The target is an RNA polymerase sigma factor from Lachnospiraceae, possibly a single domain of it.

Target sequence: MAEEEKLLMRLKNRKRNAIDEAIEVYTPYLSTVLYNMLGNRLPKEDIEEILSDVFVTLWKNADTIDLEKGTLRAYLAAVARNFALKN

Starting nanobody, numbered sequentially along the chain: QVQLQESGGGLVQPGGSLRLSCAASGSISSILLSGWYRQTPGNQRELVATITSGGKTRYADSLKGRFTISRENAENTVYLQMNSLKPEDTAIYYCKYLILDDSDDLDLYWGQGTQVTVSS

Folding the sequences together gives this model.
Amino acid sequence: MAEEEKLLMRLKNRKRNAIDEAIEVYTPYLSTVLYNMLGNRLPKEDIEEILSDVFVTLWKNADTIDLEKGTLRAYLAAVARNFALKN
Amino acid sequence: QVQLQESGGGLVQPGGSLRLSCAASGSISSILLSGWYRQTPGNQRELVATITSGGKTRYADSLKGRFTISRENAENTVYLQMNSLKPEDTAIYYCKYLILDDSDDLDLYWGQGTQVTVSS
């Protein structure tokens, strides 16, 4: 929680190492979310493509994310699910 | 503008080795994720390997142990060492980069592809 707040603050301040950290921290979690949701219906390469799109979205929309309404993990999972469902 | 250039493909006999390279040039602040994908006619692209800016690697399960992804930060280049090549490795190999440019834009870039043919 405090770690997510610090990371999001750095993303809002456009600190370039923040997006690197987000990729390292959240890729294992988001991979598991997507695999459990869609792994038998989607190839692994689709999961990797969705992850890239999620991090592009995070970087572009960091200013709009509000942790009073949920966690950064929950936000990222929702974005990932939305990309997965667009098929 | 970012440009990717793959090289190192070609014709090789079964059991042989090839080393693919993908050099990125242009307005690059950092390369956050790099990877190799491959495609055969009539099929979707499939993941081969990825590497993060911190050096963490991930491989397709079927290729583990035969292929090694690595990167050279000073040259913005990612490599795929392919050993013990089999006819089923015949494909067009594409590199992919997730790049943060000098203008703070984060985007995906794909190479044009390099042909690898494994045949007796």

Every structure and binding outcome here comes from prediction, and nothing was measured.

## Step 1: R58M+L108A

R58M+L108A was predicted to bind more weakly than the starting design, which remained the template. In CDR2, Arg58 had formed a salt bridge with target Glu48, while Leu108 in CDR3 had rested against target Ser52. Methionine carries no charge and alanine has little reach, so either could have mattered, but the variant had no reliable pose to inspect.

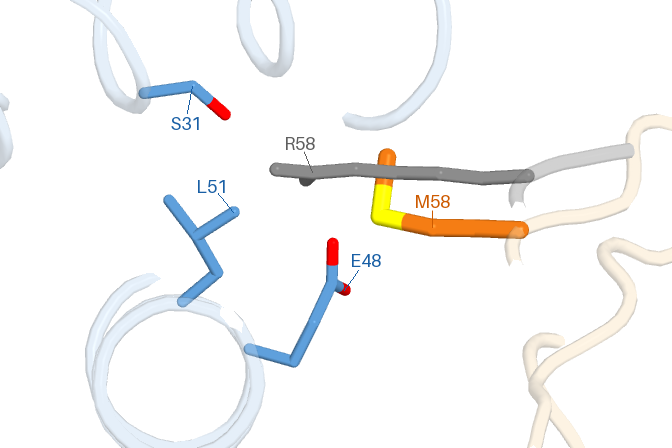
R58M near target Ser31, Glu48 and Leu51, with the old side chain gray, the new one orange and target residues blue. Only one of the repeated predictions is pictured each time, with dashes for its possible hydrogen bonds; the description keeps to bonds found in a majority of the models.

## Step 2: D104V+L108D

Predicted affinity was lower with D104V+L108D, and the template stood. Asp104 in CDR3 had paired with target Arg16 and made a backbone hydrogen bond to target Trp59. Valine cannot keep that salt bridge, and aspartate at 108 would bring negative charge to an acidic stretch of target helix. Both explanations are tentative, since the complex could not be modelled with confidence.

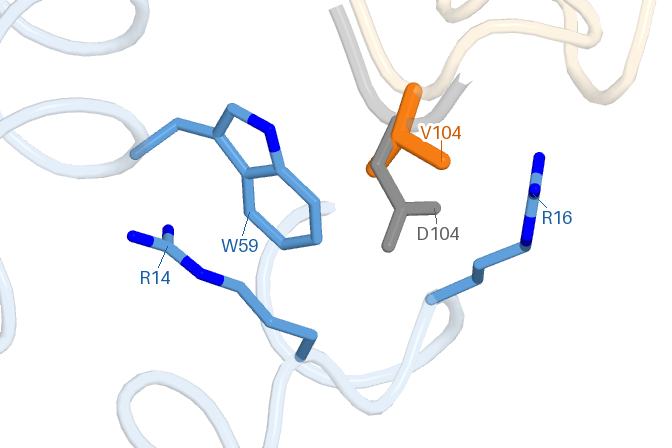
D104V with target Arg14, Arg16 and Trp59.

## Step 3: S29A

S29A gave a predicted gain and became the template. Ser29 in CDR1 had hydrogen-bonded to target Arg16, whereas alanine simply packed against it, and binder Leu32 picked up a contact with target Asp20. The hydroxyl was apparently dispensable. Arginine has a long aliphatic stem, and a methyl group can lie against it without the cost of stripping water from a polar group.

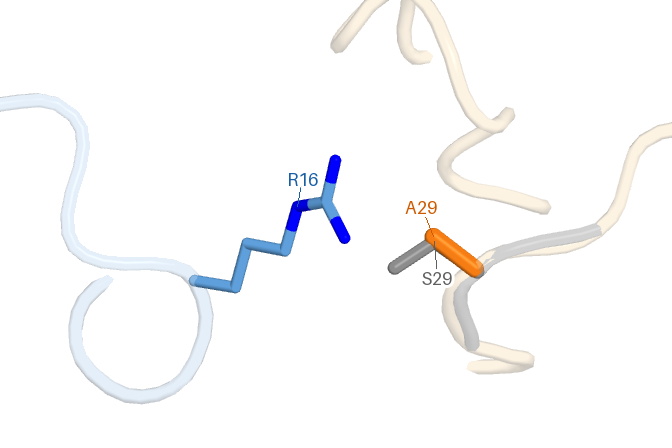
S29A beside target Arg16.

## Step 4: L106I

The modelled interface deteriorated with L106I, so the change was dropped. At this CDR3 position, isoleucine touched the same hydrophobic target residues as leucine: Ile19, Val56 and Trp59.

The differences lay elsewhere. Binder Ala29 and Leu32 lost their contacts with target Arg16 and Asp20, while framework contacts around target Glu45 and Glu48 rearranged and binder Thr52 gained packing on target Glu24. Branching closer to the backbone may have shifted how this particular template sat.

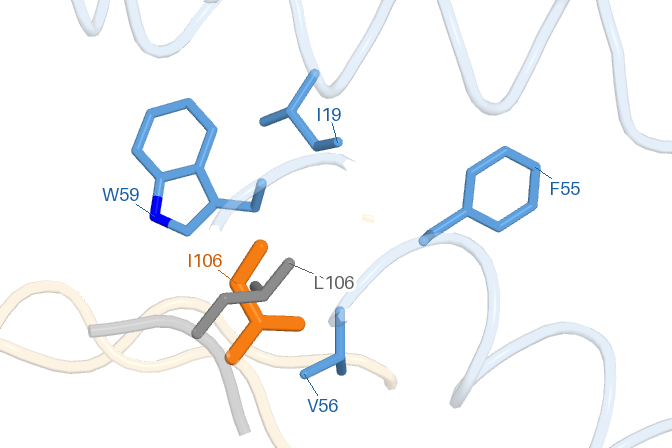
L106I among target Ile19, Phe55, Val56 and Trp59.

## Step 5: T50Y+D104Y

T50Y+D104Y was predicted to be damaging and was not kept. Tyr50 in CDR2 lay against target Glu48, which threonine had only grazed. Tyr104 retained the backbone bond to target Trp59, but replaced the salt bridge to target Arg16 with a hydrogen bond and packing. Elsewhere, binder Asp107 gained a salt bridge to target Lys60, and binder Asp61 lost one to target Lys44. The added aromatic surface may not have repaid the lost charge pairs, though the two changes cannot be separated.

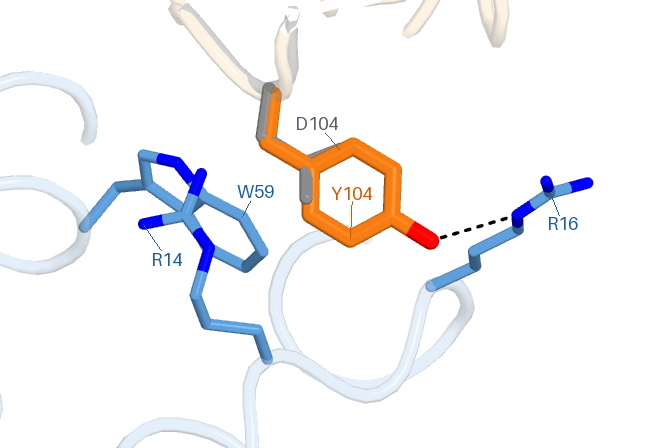
D104Y with target Arg14, Arg16 and Trp59.

## Step 6: D101E+L106W

D101E+L106W produced a large predicted loss, leaving the template as it was. Asp101 in CDR3 had been only marginally in touch with target Arg16, whereas Leu106 sat among target Ile19, Val56 and Trp59. An indole too bulky for that site is the likelier cause, but no dependable pose emerged and the glutamate may have contributed.

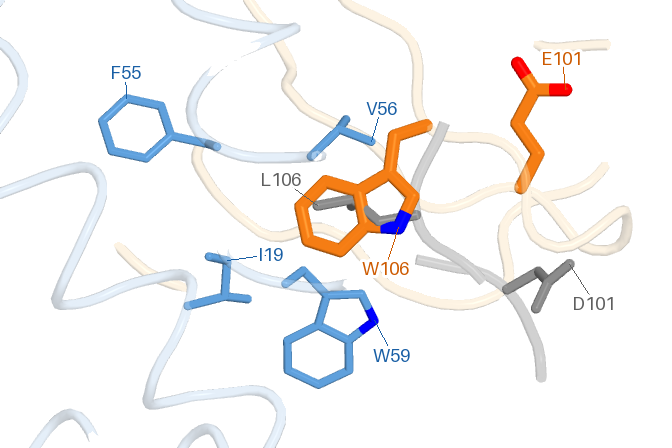
L106W and D101E, with target Ile19, Phe55, Val56 and Trp59.

## Step 7: L32I+L108F

With L32I+L108F, the nanobody was predicted to bind more weakly, and neither change was retained. Ile32 in CDR1 kept leucine's contacts with target Ile19 and Asp20 but no longer reached Ile23. Phe108 found only target Ser52, as leucine had, and binder Asp104 gained a salt bridge to target Arg14. Plausibly, a useful hydrophobic contact was given up while the larger ring brought nothing new.

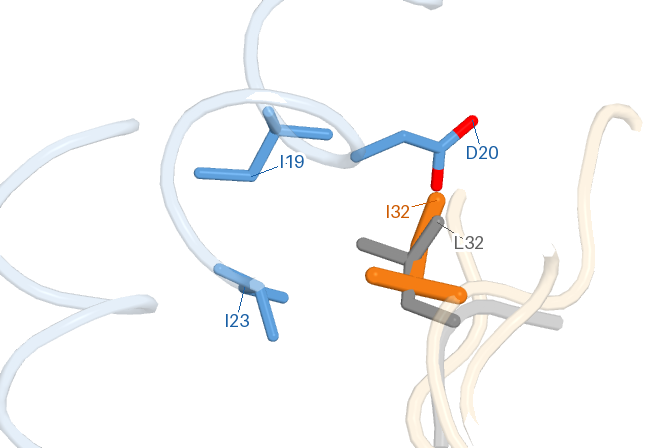
L32I against target Ile19, Asp20 and Ile23.

## Step 8: G54R+L108N

The modelled interface improved with G54R+L108N, and both changes entered the template. Gly54 in CDR2 had scarcely reached target Glu24; arginine lay along it and formed a salt bridge with target Asp20. Asn108 exchanged leucine's packing on target Ser52 for a hydrogen bond to target Asp53. Each suits its surroundings, a cation over an acidic helix face and a neutral amide beside polar residues, so the credit belongs to the pair.

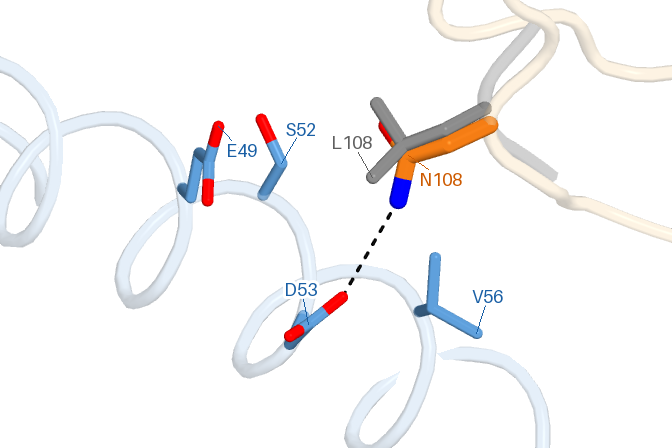
L108N near target Glu49, Ser52, Asp53 and Val56.

## Step 9: L33I+K56S

L33I+K56S was predicted to be advantageous and was carried forward. Leu33 in CDR1 had merely brushed target Ser52, but isoleucine packed against target Ile23, adding to the hydrophobic contact made by binder Leu32. In CDR2, Lys56 had held no steady contact, while serine hydrogen-bonded to target Glu24. A short donor in the right place may serve better than a mobile charge, although either change could account for the gain.

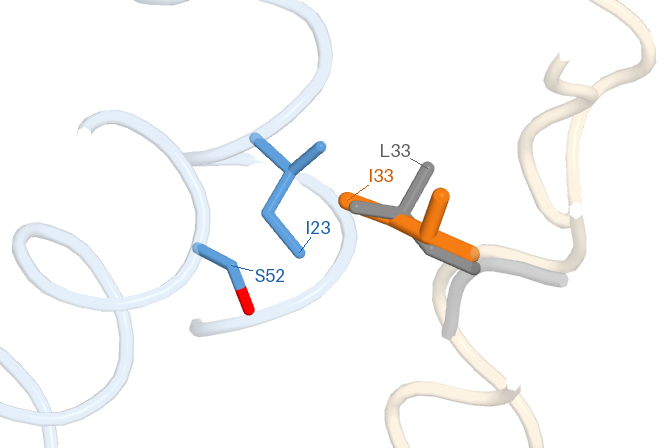
L33I with target Ile23 and Ser52.

## Step 10: T52V+L106E

Predicted affinity was far lower for T52V+L106E, which was discarded. Thr52 in CDR2 had both packed against and hydrogen-bonded to target Glu24, and valine keeps the shape without the hydroxyl. Glutamate at 106 would put a charge where leucine had met target Ile19, Val56 and Trp59. Both look costly, but this is inferred from the old contacts because the variant's placement was uncertain.

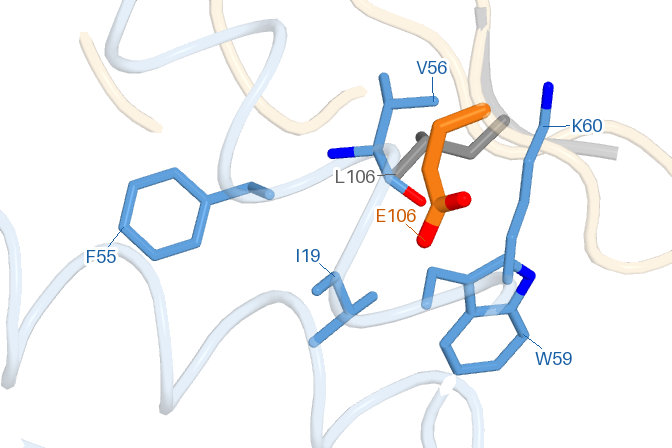
L106E laid onto the earlier design's pose, with target Ile19, Phe55, Val56, Trp59 and Lys60.

## Step 11: S103D+L106I+D107G

S103D+L106I+D107G was predicted to bind more tightly and became the template. Ile106 kept target Val56 and Trp59 but traded Ile19 for Lys60. CDR3 positions 103 and 107 had no steady target contact before or after. Binder Leu32 lost its packing on target Asp20, and binder Arg54 lost its salt bridge to the same residue.

These contacts do not explain the gain. L106I alone had been a predicted loss on an earlier template, so context seems to matter; perhaps glycine next door let the loop accommodate the branched side chain.

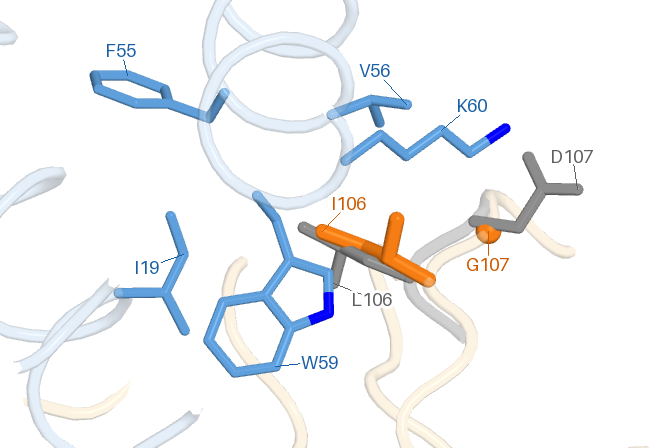
L106I and D107G with target Ile19, Phe55, Val56, Trp59 and Lys60.

## Step 12: L98R

L98R was predicted to be severely damaging and was set aside. Leu98 in CDR3 had made only glancing contact with target Ser52 and Val56. Arginine might seem suited to the nearby target acids, yet the variant gave no trustworthy pose. The leucine may support the loop or occupy a space too confined for a long charged side chain, which its sparse contacts would not reveal.

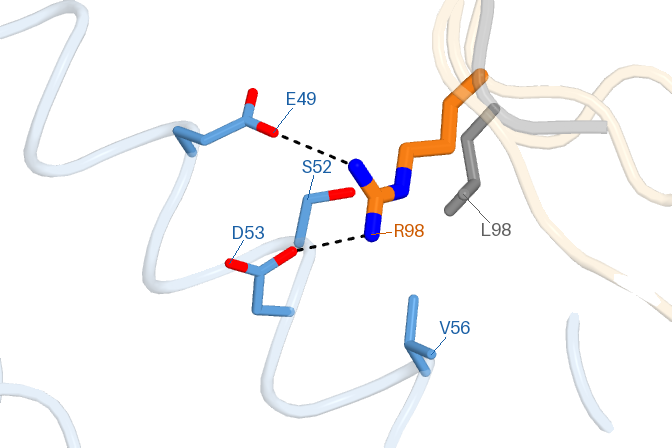
L98R near target Glu49, Ser52, Asp53 and Val56.

## Step 13: R54E+L100A

The modelled interface deteriorated sharply with R54E+L100A, and the template was unchanged. Arg54 had been lying against target Glu21 and Glu24; glutamate still touched Glu24 but set like charges close together. In CDR3, Ala100 lost leucine's packing on target Arg16 and Trp59.

Binder Asp102 also lost its backbone bond to target Arg16, and Asn108 lost a hydrogen bond that by then went to target Ser52. Binder Lys96 bonded to that serine instead, and Ile106 moved from target Lys60 to Ile19. Repulsion and lost packing could both have contributed.

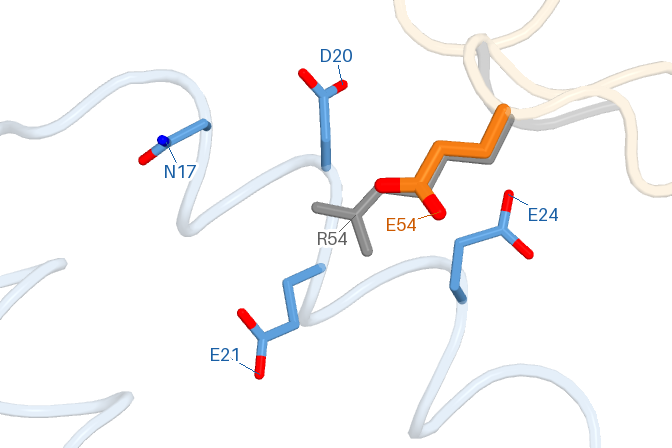
R54E with target Asn17, Asp20, Glu21 and Glu24.

## Step 14: L32R

L32R brought a large predicted loss and was rejected. Leucine had packed against target Ile19 and Ile23. Arginine kept Ile19 and formed a salt bridge with target Asp20, but it gave up Ile23 and came close to the positive charge of target Arg16. Binder Ala29 also lost its contact with Arg16. The new ion pair apparently could not offset the repulsion and the poorer hydrophobic fit.

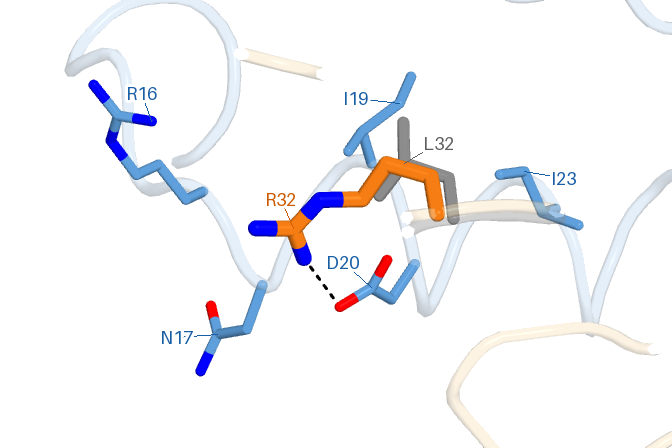
L32R among target Arg16, Asn17, Ile19, Asp20 and Ile23.

## Step 15: L100F

L100F was predicted to bind much more weakly, so leucine stayed. Phenylalanine preserved the contacts with target Arg16 and Trp59 and even added Ile19. However, binder Asp102 lost its backbone hydrogen bond to target Arg16, and binder Asp104 no longer packed against target Trp59. The ring probably made room for itself by displacing the neighbouring part of CDR3.

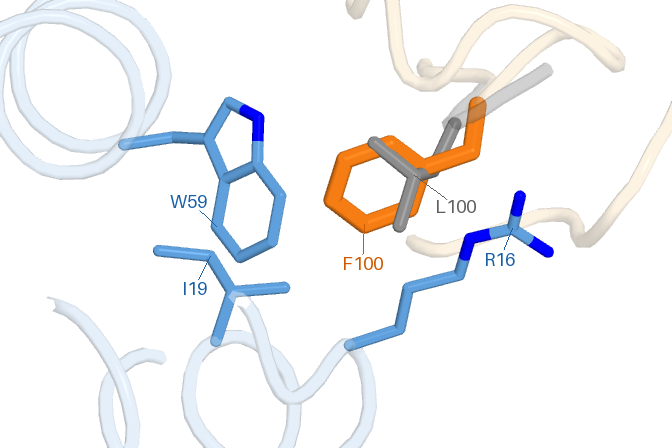
L100F with target Arg16, Ile19 and Trp59.

## Step 16: R58K

R58K was predicted to be tolerated, with no clear difference, and the template kept arginine. Lysine preserved the salt bridge to target Glu48 but lost the packing against it and a hydrogen bond to target Ser31. Framework Leu47 of the binder also lost contact with Glu48. This suggests that the charge pair is the main contribution of position 58.

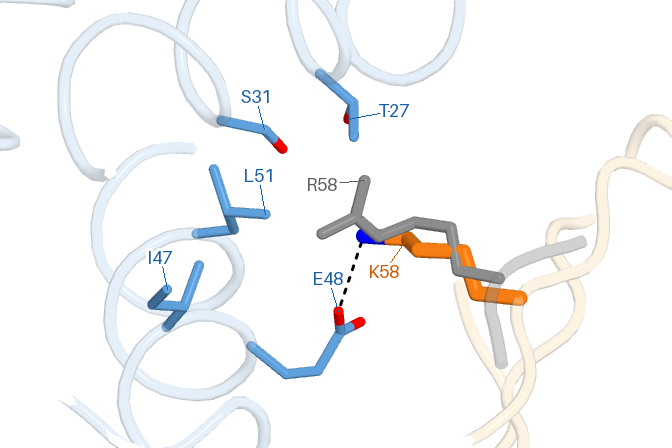
R58K with target Thr27, Ser31, Ile47, Glu48 and Leu51.

## Step 17: R54K

Predicted affinity was about the same with R54K, and the change was not adopted. Lysine still lay against target Glu24 but missed Glu21. Binder Thr52 lost its packing on target Glu24, while binder Leu47 gained a contact with target Lys44. Either long cation seems to suit this acidic surface, even without a steady salt bridge.

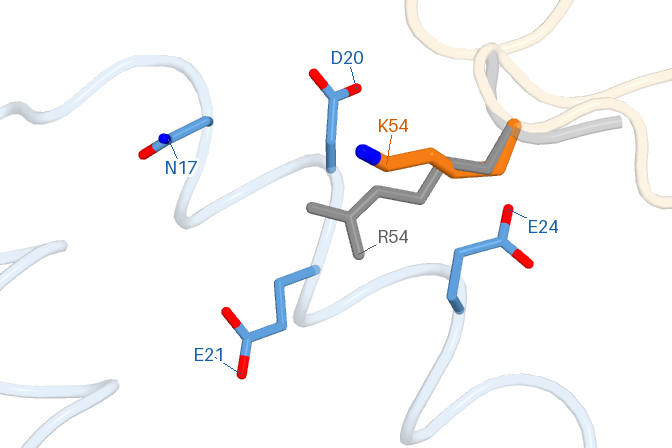
R54K with target Asn17, Asp20, Glu21 and Glu24.

## The resulting design

The best design was the template from step 11, carrying S29A+L33I+G54R+K56S+S103D+L106I+D107G+L108N. It was predicted to bind far more tightly than the starting nanobody, with a confidently modelled interface.

Final sequence: QVQLQESGGGLVQPGGSLRLSCAASGSIASILISGWYRQTPGNQRELVATITSRGSTRYADSLKGRFTISRENAENTVYLQMNSLKPEDTAIYYCKYLILDDDDDIGNYWGQGTQVTVSS

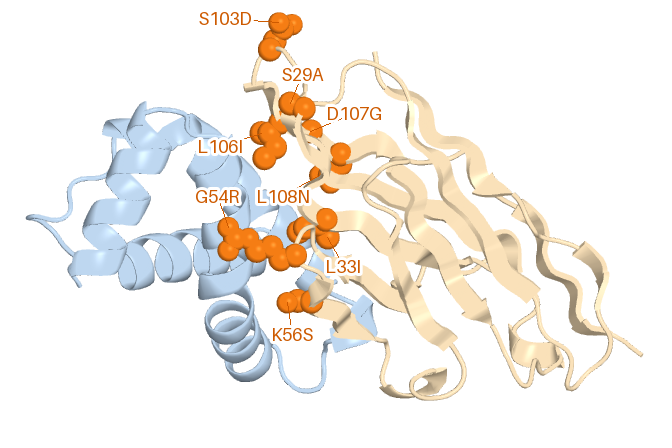
The whole final complex, with the target pale blue, the binder pale orange and side chains that differ from the start as orange spheres.

## What this target wants

The predictions favor medium-sized aliphatic side chains over the target's hydrophobic surface: binder Leu32 on Ile19 and Ile23, Ile33 on Ile23, Leu100 on Arg16 and Trp59, and leucine or isoleucine at 106, depending on context, on Val56 and Trp59. Binder Leu98 is worth keeping despite its slight contact. At target Arg16, they favor a small nonpolar residue at 29, an aspartate at 104 and an undisturbed backbone bond from Asp102.

Along the target's acidic surface, the preference is for arginine or lysine at binder 54, over Glu24, and at 58, opposite Glu48. Small hydroxyl side chains complete that side, with binder Thr52 and Ser56 bonding to target Glu24 and Ser53 to target Asp20. A neutral amide at binder 108 suits target Ser52 and Asp53. Several of these preferences rest on combined changes and are correspondingly less certain.

The predictions argue against arginine at binder 32 or 98 and an aromatic ring at 100. More tentatively, they disfavor bulk or charge at 106, alanine at 100 and acids at 54 or 108. An extra contact was repeatedly not enough for a predicted gain when it came at the expense of existing ones.